# A helical minibinder for a Rhabditida O-methyltransferase domain-containing protein

A phenylalanine lies in the middle of a largely helical site on the target, an O-methyltransferase domain-containing protein from Rhabditida. A strip of isoleucines runs along one side of its ring, and a helix bearing alanine, proline and leucine lies on the other. This study follows a 63-residue minibinder across that surface. Every structure and binding effect is computed rather than measured.

Target sequence: MLGAPEVLQMGKNMIKLIKAKRILDIGTFTGASALAWAFASSPDSEILSMDISHGSLRITKKIFEKIPDIAKKINFKLGHALETLDTLIANGESGNWDFAFIDADKENYPNYYERCVQLLRSGGIILIDNALWNGKVVGENKDYATECIDKVNQLAYKDNRVDNILLTLGDDKHLINFDGIER

Starting binder: MSEEDKRILAEQKAQLSKIPASQALAKKFLEILISQAQAGEFDEEIDYVIETARLLLEFAINS

Here is the predicted structure of the unmutated complex.
Amino acid sequence: MLGAPEVLQMGKNMIKLIKAKRILDIGTFTGASALAWAFASSPDSEILSMDISHGSLRITKKIFEKIPDIAKKINFKLGHALETLDTLIANGESGNWDFAFIDADKENYPNYYERCVQLLRSGGIILIDNALWNGKVVGENKDYATECIDKVNQLAYKDNRVDNILLTLGDDKHLINFDGIER
Amino acid sequence: MSEEDKRILAEQKAQLSKIPASQALAKKFLEILISQAQAGEFDEEIDYVIETARLLLEFAINS
């Protein structure tokens, strides 16, 4: 399922609020979120959009290259997102990013979250598209994806490096995490 | 593409005029996407095109 338009609107408002320039987009799919971040951010911004597959990106790639003001902002990076995030940290980029969006393989959400907390500056924002569907996985055993979503929610709730807000949009839940907020 | 798809694309094209000037980049991208879809460039992906256009139109108009 493609992300809800409300999540993209929320991300737009947050990017504008904190004047985010360096943006991590974990999960590319069609490229809609990366485009949204490019539309919301200043002309000198950069969006690093990470996915192991560009199979659904064909349409966006064909068009965005024709628009230099968009093309200069977005790097569609093919590869394992954790590997890319770890490389950024190894290259000394901790604390140098402003906004992160997580909308990818649910099983890695705790791993993505930890890297994003390290990479984001104080006052940066992590937005997680955390879609839990109407108790279809409630029973004696949760599936692994649901367990990983629960784990990232618990990590964020207990994390003294961040403040977090859990928002319900219809039946979906979305986690907003403000990294290193010094109030 | 189906006649329903053609109707939806025409409606989406009409919505381009609602995009505010502050979202000129979104408008430029959507103009090309919708125009190329109408020309048959994306028949195999038309469902994804229509959904992508819907999301980005809503994003841009609600600025």
């Amino acid at each position: 399922m493609l992300g809800a338009p409300e999540v993209l609107q929320m991300g737009k408002n947050m990017i504008k609020l904190i004047k985010a320039k360096r943006i991590l987009d974990i999960g590319t799919f069609t490229g809609a979120s990366a485009l949204a971040w490019a539309f919301a951010s200043s002309p000198d911004s950069e969006i690093l959009s990470m996915d192991i597959s560009h199979g659904s990106l064909r349409i966006t790639k064909k068009i965005f290259e024709k628009i230099p003001d968009i093309a200069k902002k977005i790097n569609f990076k093919l590869g394992h997102a954790l590997e890319t995030l770890d490389t950024l940290i190894a290259n000394g980029e901790s604390g140098n990013w402003d906004f992160a969006f997580i909308d990818a393989d649910k099983e890695n959400y705790p791993n993505y979250y930890e890297r994003c907390v390290q990479l984001l500056r104080s006052g940066g924002i992590i937005l997680i598209d955390n879609a839990l569907w109407n108790g279809k996985v409630v029973g004696e055993n949760k599936d692994y994806a649901t367990e990983c979503i629960d784990k990232v929610n618990q990590l964020a709730y207990k994390d003294n490096r961040v403040d977090n807000i859990l928002l319900t949009l219809g039946d979906d839940k979305h986690l907003i995490n403000f990294d290193g907020i010094e109030r | 593409m189906s006649e329903e798809d053609k109707r939806i694309l025409a409606e989406q094209k009409a919505q381009l005029s609602k995009i505010p000037a502050s979202q000129a980049l979104a408008k430029k991208f959507l103009e090309i996407l919708i125009s190329q879809a109408q020309a048959g460039e994306f028949d195999e992906e038309i469902d994804y095109v229509i959904e992508t256009a819907r999301l980005l139109l809503e994003f841009a108009i609600n600025s």

In the starting model, L25, A26 and F29 of the binder's helix 2 join L56 and F59 of helix 3 around target F39. Binder F29 also reaches target I63, I67 and I70. In the loop between these binder helices, F42 covers target I59 and I63, while E41 and E45 form salt bridges with target K62 and R58, respectively.

Each variant is made from, and compared with, the baseline, meaning the best design so far. Replacements always refer to the binder.

## 1. L56E

The predicted interaction of the L56E variant loses much of its strength against the baseline. Binder L56 rests against target F39, and with glutamate there the model finds no reliable placement for the binder. The likely cost is burying a carboxylate against a nonpolar ring, which cannot replace the water it gives up. Leucine stays.

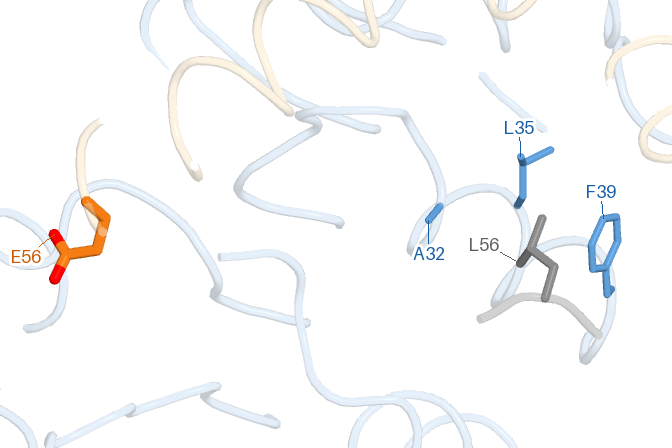
L56E overlaid on the baseline pose near target A32, L35 and F39, with the old side chain gray, the new one orange and target residues blue. Only one of the repeated predictions is pictured each time, with dashes for its possible hydrogen bonds; some don't hold up in repeat predictions, and the text doesn't count them.

## 2. E51A

Incorporating E51A is expected to boost affinity. Neither glutamate nor alanine at this helix 3 position keeps a steady hold on the target, so contacts do not explain the gain. Alanine's preference for helices may help indirectly. E51A enters the baseline.

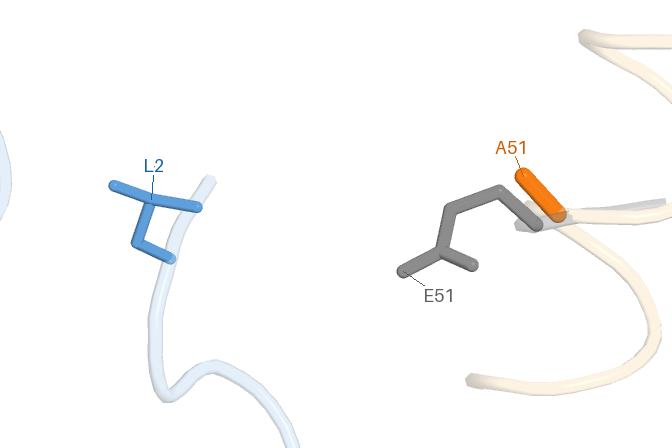
E51A shown with target L2.

## 3. F29W/L33I/L55V/N62I

With F29W/L33I/L55V/N62I, the binder is predicted to hold the target far more loosely. In the baseline, binder F29 nestles among target L35, F39, T60 and the isoleucine strip, and binder L33 meets target I63. Binder L55 covers target A4, P5 and L8, while binder N62 only grazes the surface.

The variant has no convincing docked arrangement. Tryptophan may be too large, and the β-branched isoleucine and valine may fit poorly, but their effects cannot be separated. None is kept.

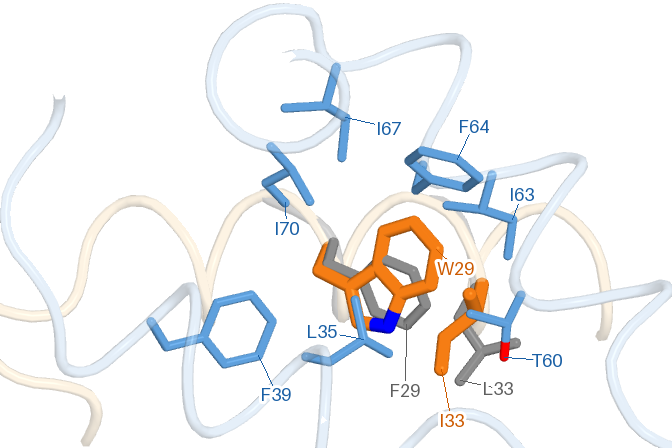
F29W and L33I overlaid on the baseline pose, with target L35, F39, I63, I67 and I70.

## 4. I32M/L33V/F42L/L55M

Per the model, I32M/L33V/F42L/L55M probably impairs recognition severely. Binder I32, L33 and F42 all converge on target I63 in the baseline, with binder L55 over by the target's first helix. After the replacements, the binding mode is uncertain. All the new side chains are nonpolar, which suggests that hydrophobicity without the matching shape is insufficient. The baseline stands.

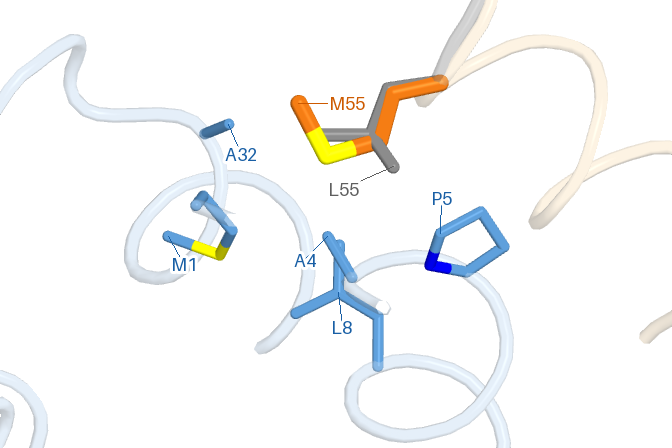
L55M overlaid on the baseline pose beside target A4, P5 and L8.

## 5. I32N/L55M

The modelled interaction of the I32N/L55M variant weakens sharply against the baseline. Binder I32 ordinarily lies against target I63 and I67, but no dependable complex emerges here. Asparagine would bring a polar amide to that hydrocarbon surface, and methionine may fit target A4, P5 and L8 less well than leucine. Either could be responsible, and both are dropped.

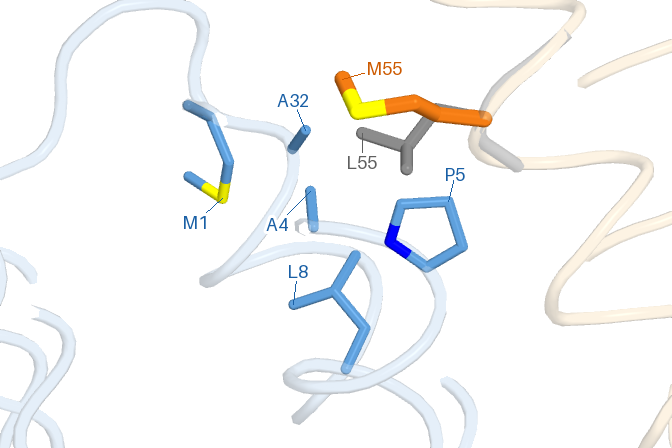
L55M superimposed on the baseline pose, with target M1, A4, P5, L8 and A32.

## 6. S63N

Incorporating S63N is predicted to reduce affinity. The binder's terminal serine has no persistent partner in this baseline, whereas asparagine forms a hydrogen bond with target Q9. The added contact does not account for the loss, although exposed hydrogen bonds often earn little because water competes for them. This baseline keeps serine.

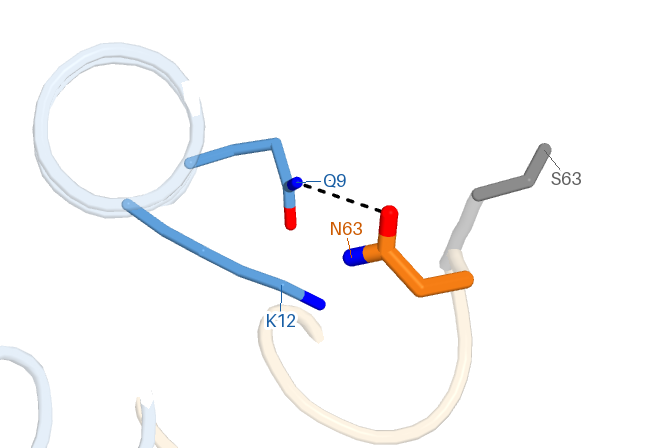
S63N beside target Q9 and K12.

## 7. Q23M/E58Y

With Q23M/E58Y, the binder is computed to grip the target more tightly. Binder Q23, in the loop before helix 2, merely brushes target K12, K16 and F39, whereas methionine settles against the F39 ring. Binder Y58 preserves the contact that glutamate makes with target P5, and binder L55 gains one with target L2.

Methionine generally pairs well with aromatic rings, as tyrosine does with proline, so either replacement may contribute. Both are carried forward.

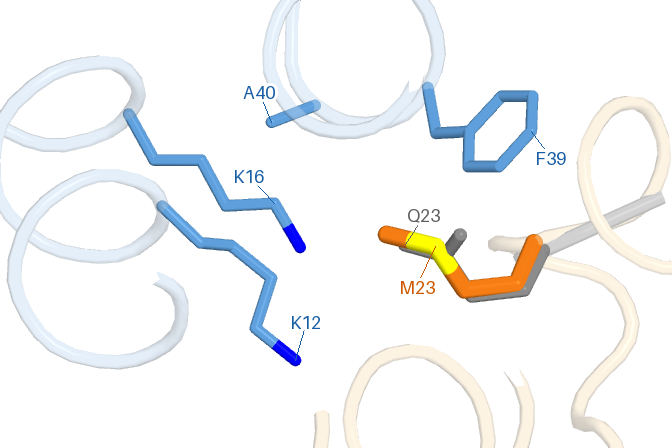
Q23M with target K12, K16, F39 and A40.

## 8. L25Q

Per the model, L25Q probably impairs recognition of the target. Glutamine still reaches target F39 and I70, as leucine does, but its neighbours shift. Binder F29 loses target I70, and binder I32 trades target I67 for K66. A polar amide at this edge appears to loosen the fit of helix 2 along the isoleucine strip. Leucine is retained.

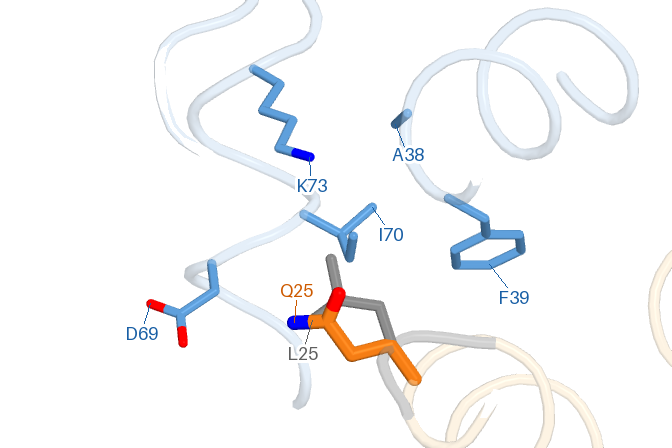
L25Q among target A38, F39, D69, I70 and K73.

## 9. L33V/Y58L

The computed interaction of the L33V/Y58L variant is far weaker than the baseline's. Beforehand, binder L33 touches target I63 and binder Y58 touches target P5. Afterwards, the model cannot place the binder with confidence. Valine's shorter reach and the loss of the tyrosine ring are both plausible causes. Neither replacement is adopted.

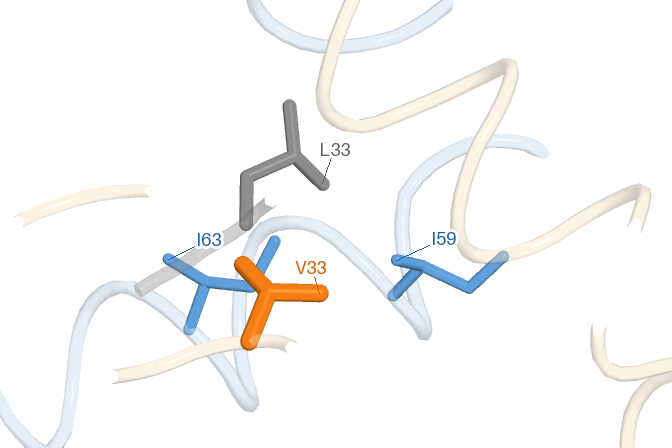
L33V beside target I59 and I63.

## 10. F42L

Incorporating F42L is expected to reduce affinity greatly. The binder's loop phenylalanine spans target I59 and I63, but leucine reaches only I59. Helix 2 also shifts: binder K28 loses target I67 and binder F29 loses target T60 and I70, although binder I32 picks up target K66.

Because this replacement stands alone, it points to the ring as a brace for the wider interface. It may also explain part of the loss in variant 4. Phenylalanine stays.

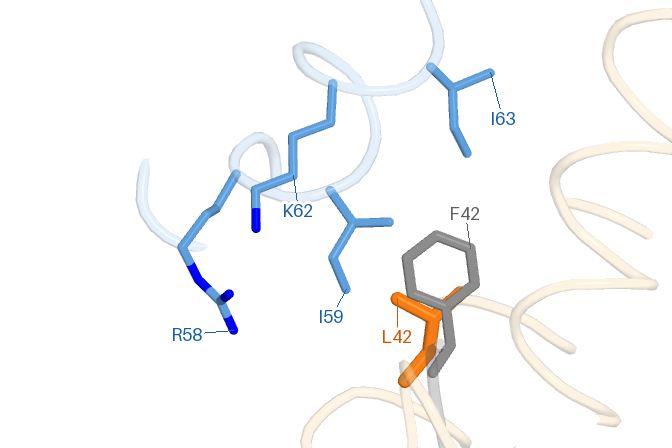
F42L with target R58, I59, K62 and I63.

## 11. S63N

With S63N on the present baseline, the binder is predicted to bind more tightly. Serine now skims target Q9 and K12, and asparagine adds only a glancing approach to target N13, too little to explain the gain.

The same replacement is unfavorable in variant 6, before Q23M/E58Y is present. Its effect may depend on that background, or on variability in modelling a mobile chain end. S63N joins the baseline.

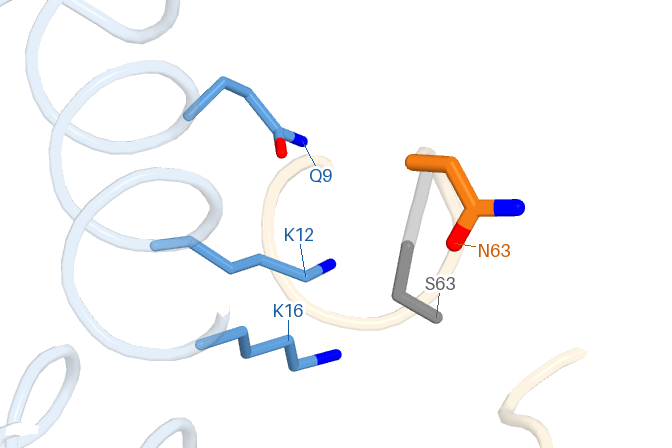
S63N near target Q9, K12 and K16.

## 12. K28M/F29Y

Per the model, K28M/F29Y probably impairs recognition by a wide margin. Binder K28 lies along target I67 and forms a salt bridge with target D69, whereas methionine loses the bridge and scarcely meets the surface. At binder position 29, tyrosine keeps target L35 and I63 but gives up F39, T60, F64, I67 and I70.

Other contacts rearrange, including the loss of binder L25 from target F39. A hydroxyl probably suits this nonpolar pocket poorly, though the missing charge may also matter. The pair is discarded.

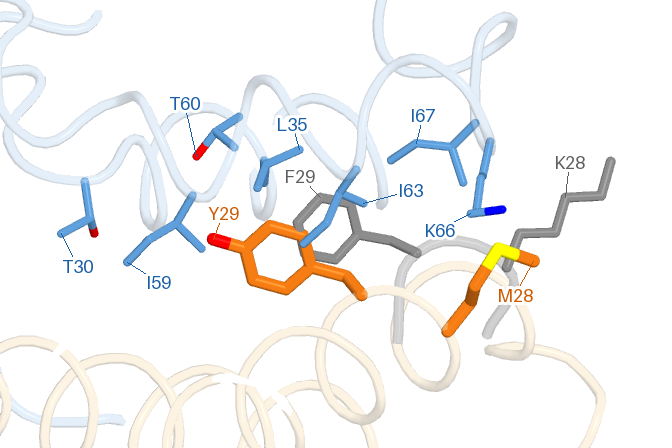
K28M and F29Y with target L35, T60, I63, K66 and I67.

## 13. F29E/Q36F/F59Y/A60Y

The predicted interaction of the F29E/Q36F/F59Y/A60Y variant falls far below the baseline's in strength. Binder Q36 and A60 make only marginal contacts, but binder F29 fills its pocket and binder F59 sits among target L8, K12, A36 and F39. The variant yields no trustworthy binding geometry. Burying a charge at position 29 is a likely liability, though added bulk at the other positions could contribute. The baseline is unchanged.

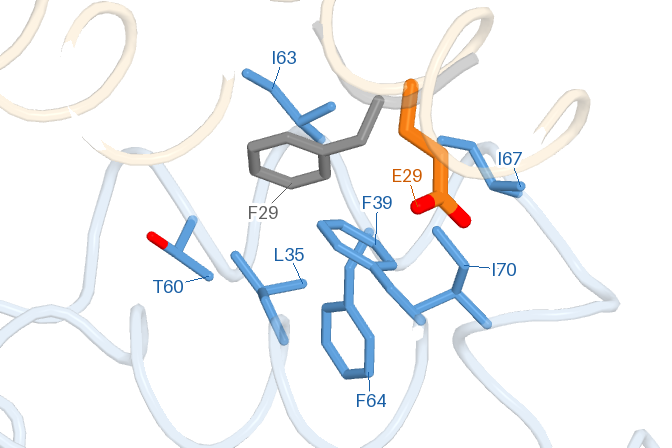
F29E overlaid on the baseline pose among target L35, F39, T60, I63, F64, I67 and I70.

## 14. F29M/I32L/E45I/A60S

Incorporating F29M/I32L/E45I/A60S is computed to cut affinity steeply. The set removes the ring from the pocket beside target F39 and the carboxylate that pairs with target R58. It also alters side chains near target I63, I67 and K12, and the binder's position is left unresolved. The lost ring and salt bridge are reasonable suspects, but neither is tested alone. The set is not kept.

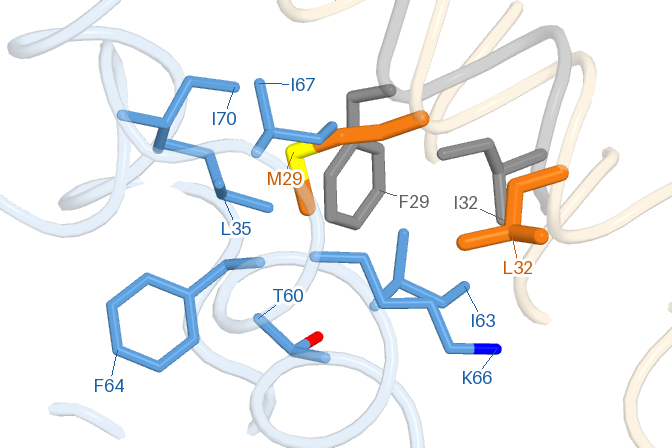
F29M and I32L overlaid on the baseline pose, with target L35, I63, K66, I67 and I70.

## 15. Q12F/I32L/S35D/Y48M

With Q12F/I32L/S35D/Y48M, the binder is expected to hold the target more tightly. Binder L32 keeps target I63 and I67 and adds K66. Binder M48 keeps target T30 and I59 while giving up tyrosine's hydrogen bond to target T60. Binder positions 12 and 35 have no lasting contact before or after.

Nearby, binder Q36 and V49 gain contacts with target I63 and I59, respectively. Closer seating along the strip may outweigh the lost hydrogen bond, although no single replacement can take the credit. All four are kept.

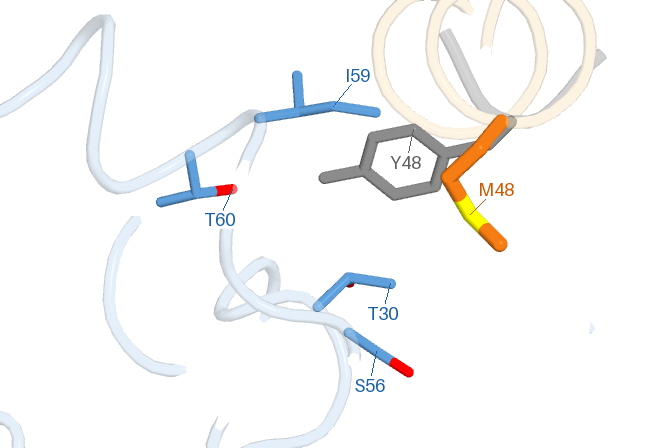
Y48M with target T30, S56, I59 and T60.

## The resulting design

Variant 15 is the best overall, with predicted binding far better than that of the starting design. It carries Q12F/Q23M/I32L/S35D/Y48M/E51A/E58Y/S63N.

Final binder: MSEEDKRILAEFKAQLSKIPASMALAKKFLELLIDQAQAGEFDEEIDMVIATARLLLYFAINN

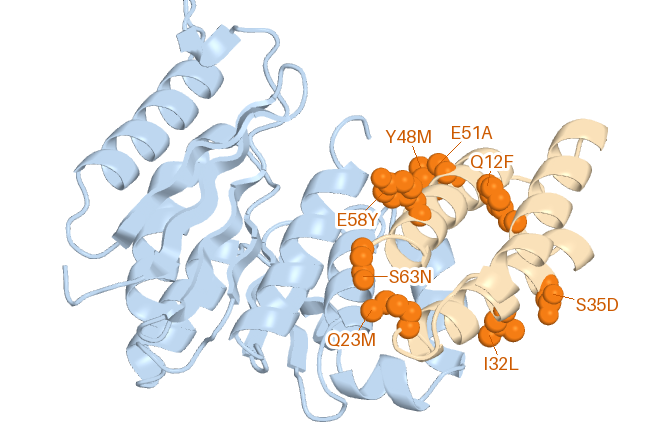
The whole final complex, with the target pale blue, the binder pale orange and side chains that differ from the start as orange spheres.

## What the target wants

The predictions favor a closely fitted nonpolar face over target F39 and the strip of target I59, I63, I67 and I70. Binder F29, F42 and F59 provide the aromatic framework. Single replacements support phenylalanine at 42 and leucine at 25 and 56. The case for binder F29, F59, L33 and L55 rests on their contacts and on combined replacements.

Around that core, the favored binder has methionine at 23 and 48, leucine at 32 and tyrosine at 58, each acquired alongside other changes. It has alanine at 51, retains K28 beside target I67, and keeps E41 and E45 opposite target K62 and R58. The preference for a terminal asparagine is less secure.

The predictions argue against putting charged or polar groups in place of the leucines on target F39, and against shrinking binder F42. Every variant altering binder F29, L33 or L55 also fares much worse. On this surface, preserving the shape of the nonpolar contacts appears to count for more than adding a hydrogen bond at the rim.